Engineer: The target is a monooxygenase from Pontibacillus, possibly one domain of it: MNETIQITAILTAKEGQKEALRTELERARDASVEEEGNLGYALYESSVENAFVLLETYKDEEALNAHINSDHYRSYRENTNDLLANREVHKLTLVEG

The starting design is an 89-residue minibinder: SKLAEKLYRIFDRHQAKYGGNEAMAALIADMMALAEKYLKGEISFDKFLDLLDEAFKYRLEEVKKKGEDTPEIKKAIYSLYSDIALSFT

Modelled complex:
Amino acid sequence: MNETIQITAILTAKEGQKEALRTELERARDASVEEEGNLGYALYESSVENAFVLLETYKDEEALNAHINSDHYRSYRENTNDLLANREVHKLTLVEG
Amino acid sequence: SKLAEKLYRIFDRHQAKYGGNEAMAALIADMMALAEKYLKGEISFDKFLDLLDEAFKYRLEEVKKKGEDTPEIKKAIYSLYSDIALSFT
């Protein structure tokens, strides 16, 4: 039941790199949604900051590991490395209530 | 650095919870050594991920051969890999 993995990534672009970052993130999203174990991969743009937010859901840790080991994940990390001023990633647990 | 602090926090948490398990203790040690090489610039990001994957797969197979691959231990092995791999910018 609570075995799904929720990921939030906050990706801040270097000055002048926002559109290049957007392109790479769109490519990553399009590939990631095709993964068998991906339950969601949504790309959001911050209304104020030079940043994007990814909301990702994987059915379990094995699916997340498959994502991290995919060619498209490796390409995304390699292609965005020089575009990012900051990358903040959280594996999340639901706070029940 | 913040990355180094985050990695040591991850290792510390896994050691505290699973360090009594032989495969987990070995995996934590393997991945710590790899993380230190990466932080020192001795290996590239792609090489680091390759070596993490190798250590991960080796230990997953090790617990399977010993009949110790409980759902909890398998989840712990997967989780350590993802915690480490996701920490890098």

Where do they meet?

Analyst: The site spans a helical surface of the target, from E61 to E78, and strand residues including R87, V89 and K91. It mixes charged and polar groups with nonpolar ones such as L64 and I68. The binder faces it with helices 3 and 4 and its C-terminal loop. All structures and binding effects here come from a structure prediction model, not from laboratory measurement.

Engineer: Call the best design so far the template. What does the binder substitution F45Y do to it?

Analyst: Predicted stability stays about the same, so the template keeps F45. This helix 3 residue rests against target R77. Tyrosine preserves that contact and adds a hydrogen bond to the arginine, while binder L49 loses its packing against target R74.

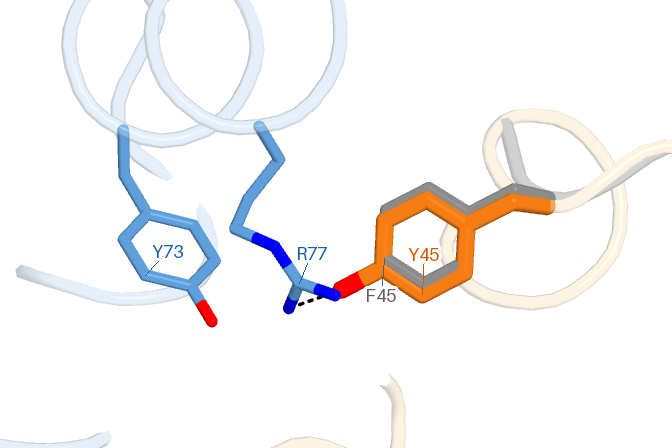
F45Y beside target Y73 and R77, with the old side chain gray, the new one orange and target residues blue. Throughout, dashed lines are the polar contacts of just the one model drawn; some don't hold up in repeat predictions, and the text doesn't count them.

Engineer: What about L86Q?

Analyst: It is predicted to destabilize the complex, and L86 stays. From helix 4, the leucine lies against target I68, V89 and K91 and makes a backbone hydrogen bond to R87. The glutamine variant cannot be placed reliably, so its contacts are unknown. A polar amide plausibly suits this largely nonpolar patch poorly.

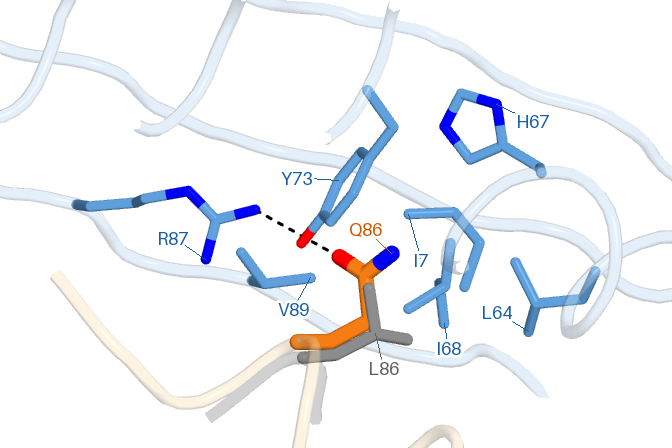
L86Q among target residues including L64, I68, R87 and V89.

Engineer: How does Y78N fare?

Analyst: The complex is predicted to be about as stable as before, and Y78 remains. On helix 4, the tyrosine covers target E61, E62 and N65. Asparagine packs only against E61, but keeps the backbone hydrogen bond to N65 and adds another bond to that residue, which may compensate for the missing ring.

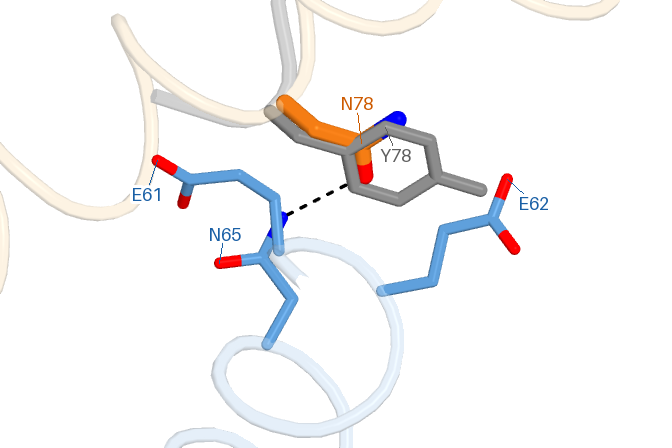
Y78N with target E61, E62 and N65.

Engineer: And L49M+D53S?

Analyst: This pair is predicted to stabilize the complex and becomes the template. Both helix 3 positions keep their roles: 49 packs against target R74, and 53 hydrogen-bonds to target N69. Elsewhere, binder F56 gains contact with target N65, and binder S79 loses its hydrogen bond to target E61. A flexible methionine and a small serine may let the helix settle differently, but neither can be credited alone.

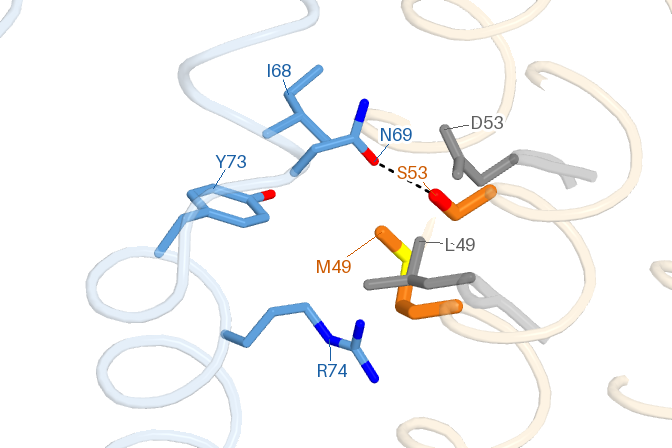
L49M+D53S with target I68, N69, Y73 and R74.

Engineer: What happens with F88L?

Analyst: It is predicted to stabilize the complex, so it is carried forward. Either residue at this loop position makes backbone hydrogen bonds to target R77 and R87, and the only contact change is that binder T89 stops packing against R87. The contacts don't explain the gain.

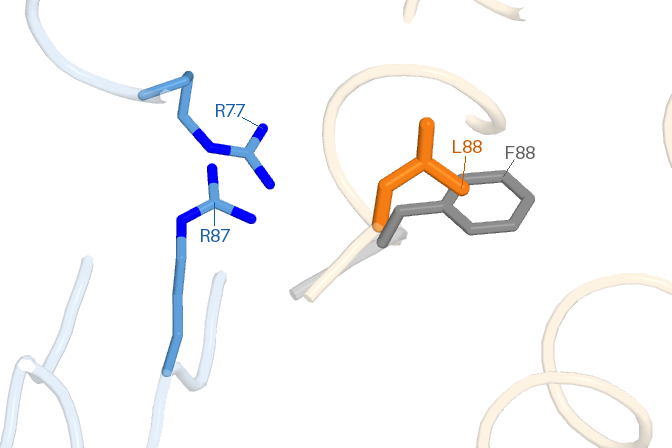
F88L with target R77 and R87.

Engineer: What does D46I do?

Analyst: It is predicted to leave stability essentially unchanged and isn't adopted. On helix 3, D46 lies against target E78, bringing two negative charges together. Isoleucine keeps the contact without the charge, and binder Y81 gains a hydrogen bond to target R74. Both changes look favorable, yet neither shows in the outcome.

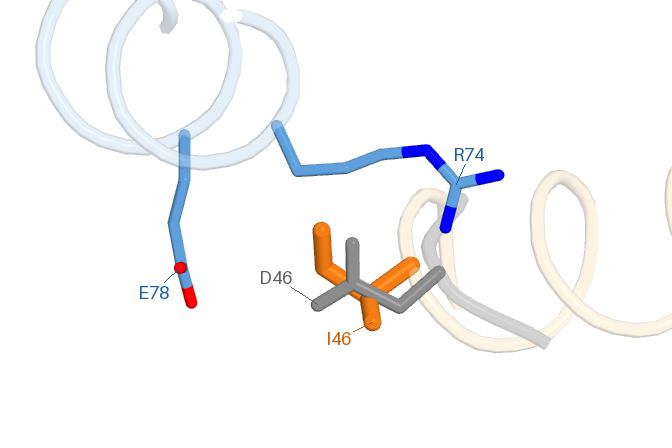
D46I near target R74 and E78.

Engineer: How about Y81N?

Analyst: Asparagine is predicted to stabilize the complex and joins the template. The tyrosine on helix 4 lies across target N65, I68 and N69 and hydrogen-bonds to N69. Asparagine replaces all that with a hydrogen bond to N65. Perhaps the ring crowds this spot, and a compact polar group fits more easily.

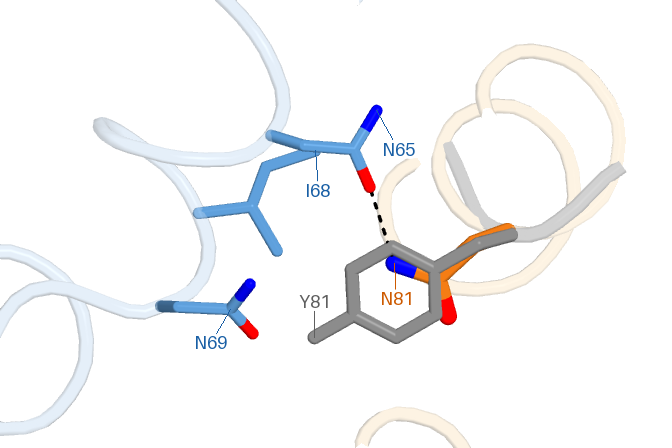
Y81N with target N65, I68 and N69.

Engineer: What is the result for D50A?

Analyst: This variant is predicted to destabilize the complex, so D50 is retained. The aspartate on helix 3 forms a salt bridge with target R74. Alanine has no charge and hardly reaches the arginine, and binder M49 loses its contact with R74 too. The bridge may hold that long side chain where methionine can meet it.

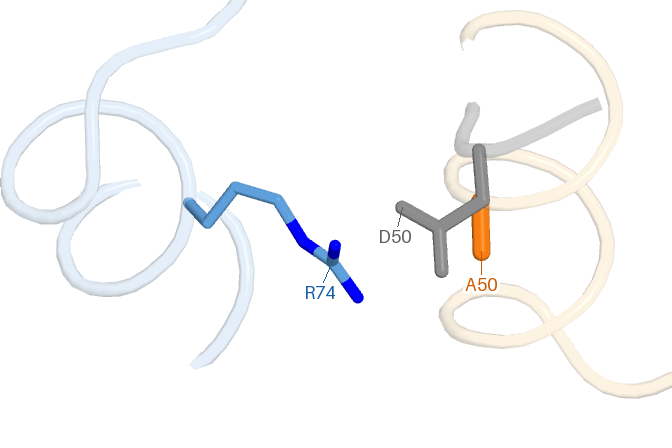
D50A beside target R74.

Engineer: And D50L?

Analyst: Leucine is also predicted to destabilize the complex and is dropped. It finds no lasting contact with the target, and again both the salt bridge and binder M49's packing against target R74 disappear. With small and large nonpolar residues both falling short, the negative charge is probably what matters.

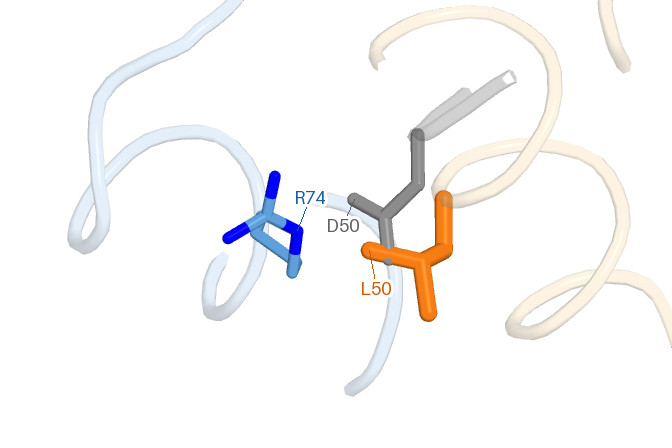
D50L beside target R74.

Engineer: Where does S79H land?

Analyst: It is predicted to destabilize the complex, and the template keeps serine. In this template, S79 on helix 4 hydrogen-bonds to target K91. Histidine keeps that bond, adds a backbone one to K91, and both bonds to and leans on target E61. The richer contacts don't account for the loss, though fitting a ring here may carry a cost.

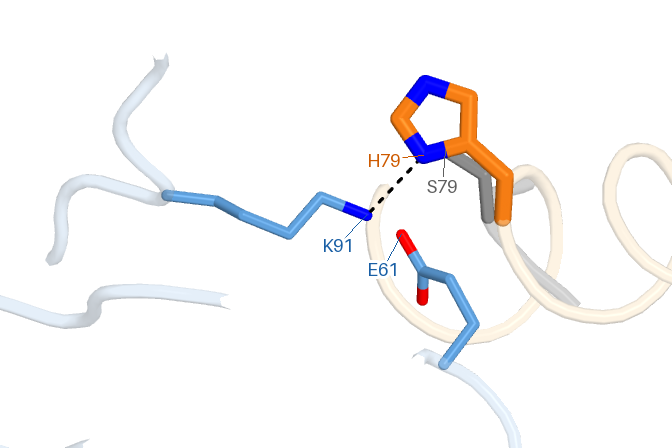
S79H with target E61 and K91.

Engineer: What about L88K?

Analyst: Lysine is predicted to destabilize the complex severely, so L88 stays. The backbone hydrogen bonds to target R77 and R87 survive, and lysine adds a hydrogen bond to the target's own N81. However, it brings a positive charge close to R77, and that repulsion likely outweighs the new bond.

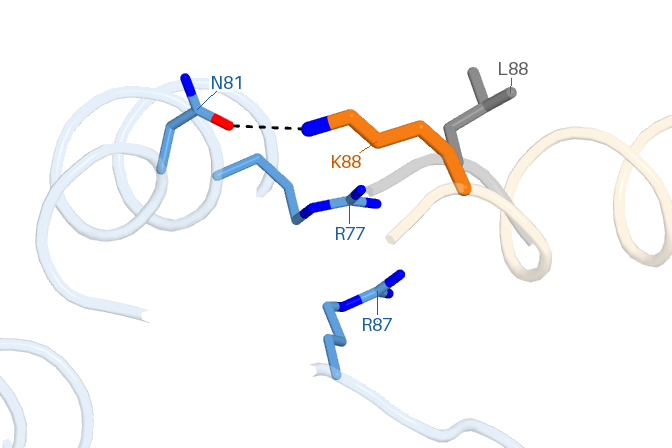
L88K with target R77, N81 and R87.

Engineer: How does D46M+F56T+T89P compare?

Analyst: Together they are predicted to stabilize the complex, and all three enter the template. Binder M46 removes the like charge near target E78 and packs against both R74 and E78. On helix 3, T56 only grazes target N65, where phenylalanine makes fuller contact. At the binder's end, P89 keeps threonine's backbone hydrogen bond to target R77 and may stiffen the loop. Their contributions can't be separated, though the neutral D46I suggests that charge removal alone isn't enough.

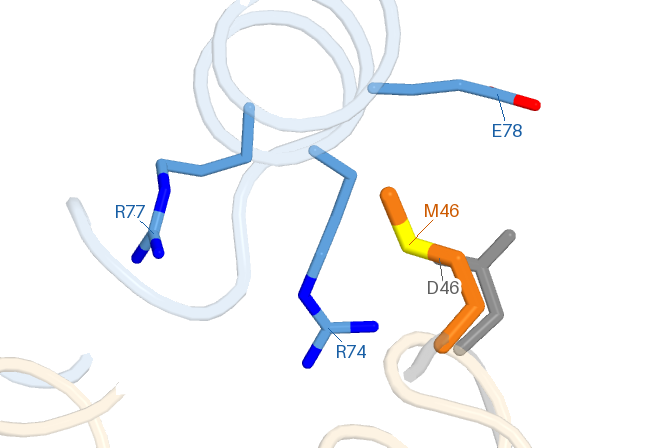
D46M with target R74, R77 and E78.

Engineer: And F45M+S79N+D83Y?

Analyst: This combination is predicted to destabilize the complex greatly, and none of it is kept. Binder M45 merely brushes target R77 and N81, giving up the ring's packing against R77. Binder N79 still touches target E61 and bonds to K91, but lacks the hydrogen bond that serine makes to E61 in the current template. On helix 4, Y83 replaces a salt bridge to target K91 with simple packing.

New contacts appear elsewhere: a backbone hydrogen bond between binder M49 and target R74, and binder K75 against target E61. The lost bridge is a plausible cause, but this variant can't single it out.

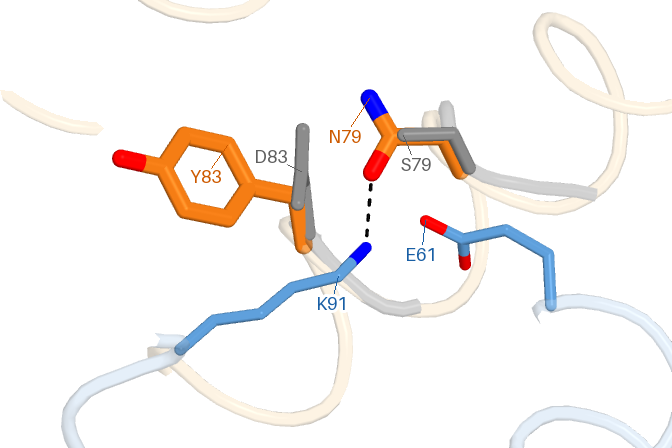
S79N+D83Y with target E61 and K91.

Engineer: What does D83V do by itself?

Analyst: It is predicted to destabilize the complex sharply, so D83 stays. Valine touches target K91 but cannot pair with its charge. Binder S79 and S82 also lose their hydrogen bonds to target E61, and S79 its packing there. Added contacts from binder M49 and N81 don't make up for this. The aspartate seems to anchor a polar network around target K91 and E61, which also fits the variant containing D83Y.

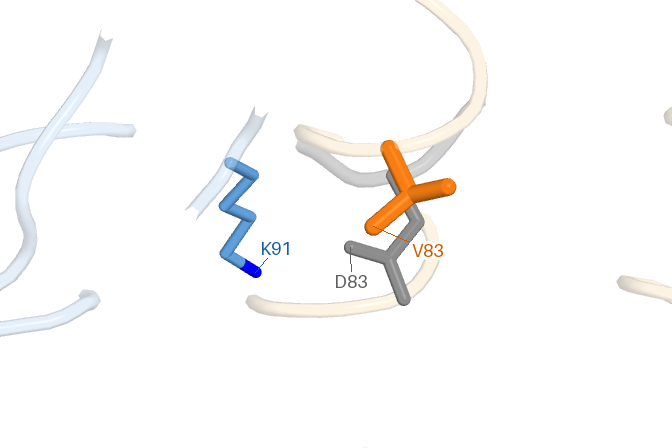
D83V beside target K91.

Engineer: What happens with L86P?

Analyst: Little change in stability is predicted, and the template keeps leucine. Proline holds on to target I68 and the backbone hydrogen bond to R87, but lets go of V89 and K91. Binder S79 also loses its hydrogen bonds to target E61 and K91. Taken with L86Q, this suggests that nonpolar contact with I68 matters more than leucine's full reach.

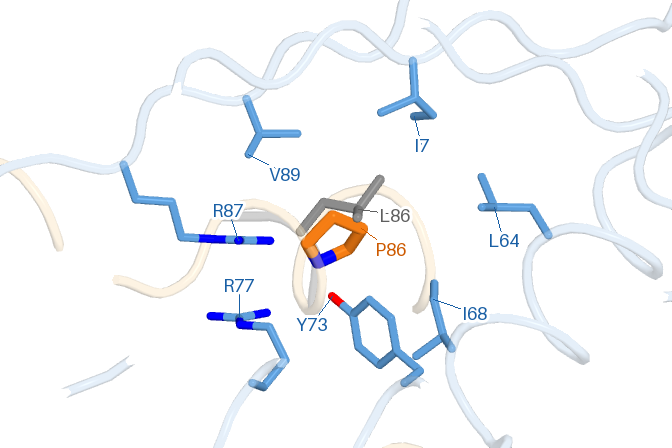
L86P among target residues including I68, R87 and V89.

Engineer: How does M46N do?

Analyst: It is predicted neither to stabilize nor to destabilize the complex appreciably, so M46 remains. Methionine lies against target R74 and E78, whereas asparagine scarcely meets either. That packing apparently contributes little, which cautions against crediting methionine for the gain from D46M+F56T+T89P.

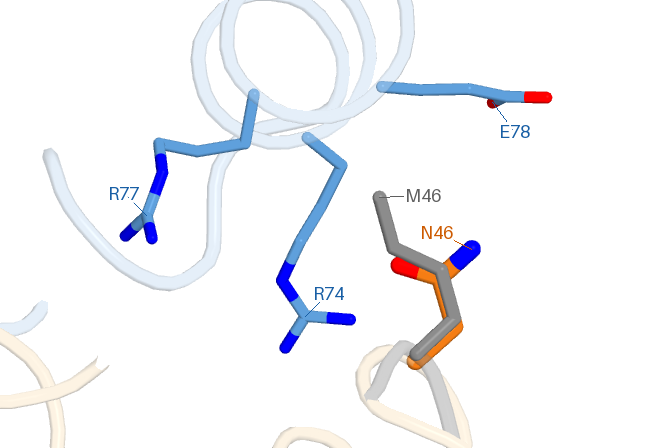
M46N with target R74, R77 and E78.

Engineer: And S53Q?

Analyst: Predicted stability is about level, and S53 stays. Glutamine trades serine's hydrogen bond to target N69 for packing against it, and reaches target R74 with a new hydrogen bond. One polar contact seems to stand in for another.

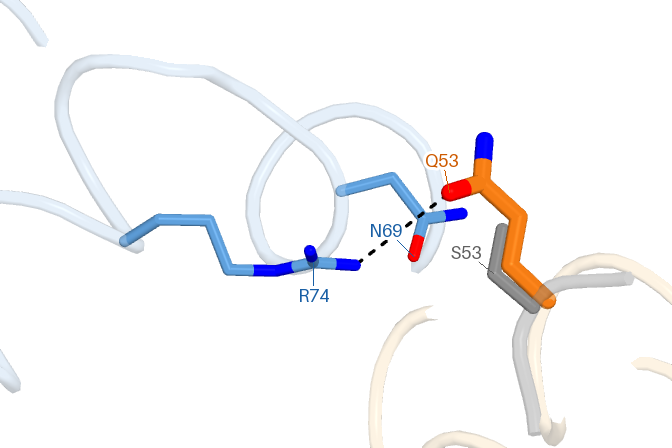
S53Q with target N69 and R74.

Engineer: What about F45Q+Y78L?

Analyst: The pair is predicted to leave the complex about equally stable and isn't taken up. Binder Q45 loses most of the ring's contact with target R77. Binder L78 reproduces tyrosine's packing against target E61, E62 and N65, along with the backbone hydrogen bond to N65. Neither position appears to need an aromatic ring.

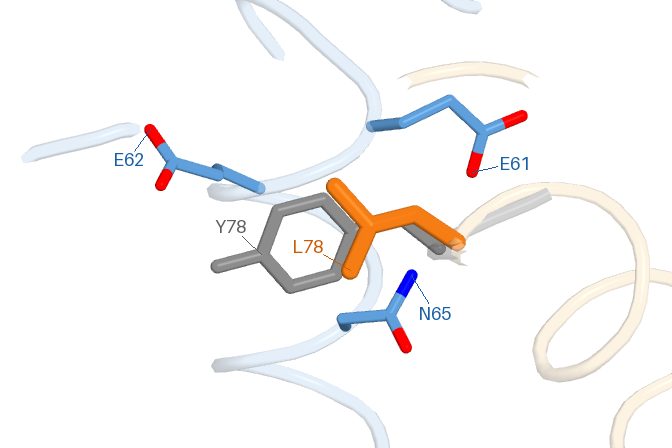
Y78L with target E61, E62 and N65.

Engineer: How does S53K+L88Y fare?

Analyst: It is predicted to destabilize the complex strongly, leaving the template as it is. Binder K53 touches target N69 without serine's hydrogen bond, and binder M49 loses contact with target R74. Binder Y88 keeps the backbone bonds to target R77 and R87. Lysine may be unwelcome near the positive R74, and F88L hints that a ring suits position 88 less well, but either substitution or both could be responsible.

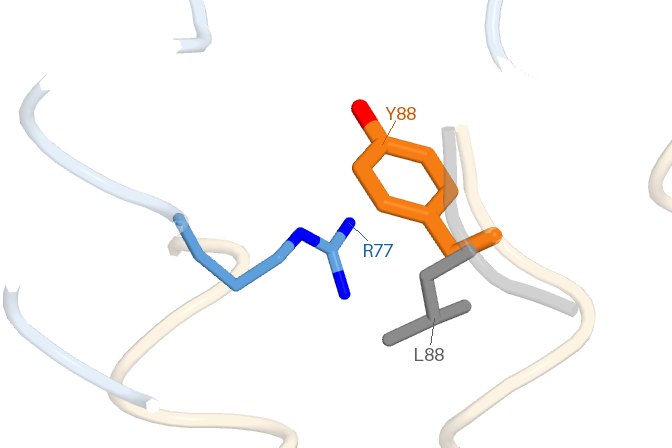
L88Y beside target R77.

Engineer: Which design comes out best overall?

Analyst: The one carrying D46M+L49M+D53S+F56T+Y81N+F88L+T89P. Its interface is modelled with confidence, and its complex is predicted to be far more stable than the starting one. Its sequence is: SKLAEKLYRIFDRHQAKYGGNEAMAALIADMMALAEKYLKGEISFMKFMDLLSEATKYRLEEVKKKGEDTPEIKKAIYSLNSDIALSLP

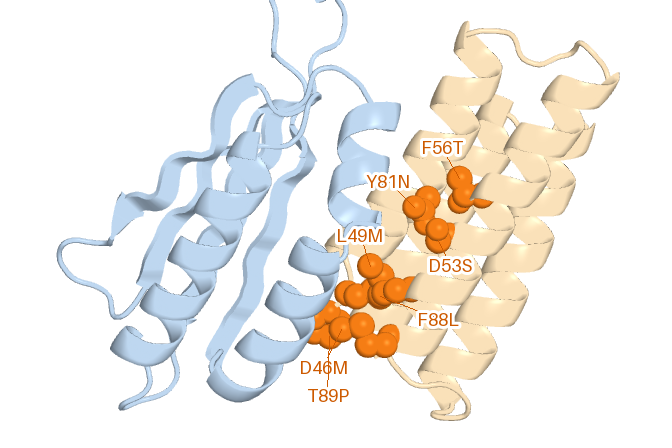
The whole final complex, with the target pale blue, the binder pale orange and side chains that differ from the start as orange spheres.

Engineer: So what does this target want from a binder?

Analyst: The predictions favor two acidic anchors, binder D50 against target R74 and binder D83 against target K91, with small hydrogen-bonding residues, binder S79 and S82, linking target E61 and K91. They favor a nonpolar residue at binder position 86 against target I68, and a compact asparagine at 81 facing target N65. Binder M49 and S53, facing target R74 and N69, are favored as a pair. The terminal loop holds target R77 and R87 through backbone hydrogen bonds, with leucine the preferred residue of those tried at 88. Binder positions 45, 46 and 78 accept varied side chains.

The predictions argue against removing either anchor's charge, or placing histidine at 79, glutamine at 86 or a positive charge beside target R77. Extra contacts alone are a poor guide to predicted stability here, and matching the target's charges appears to count for more.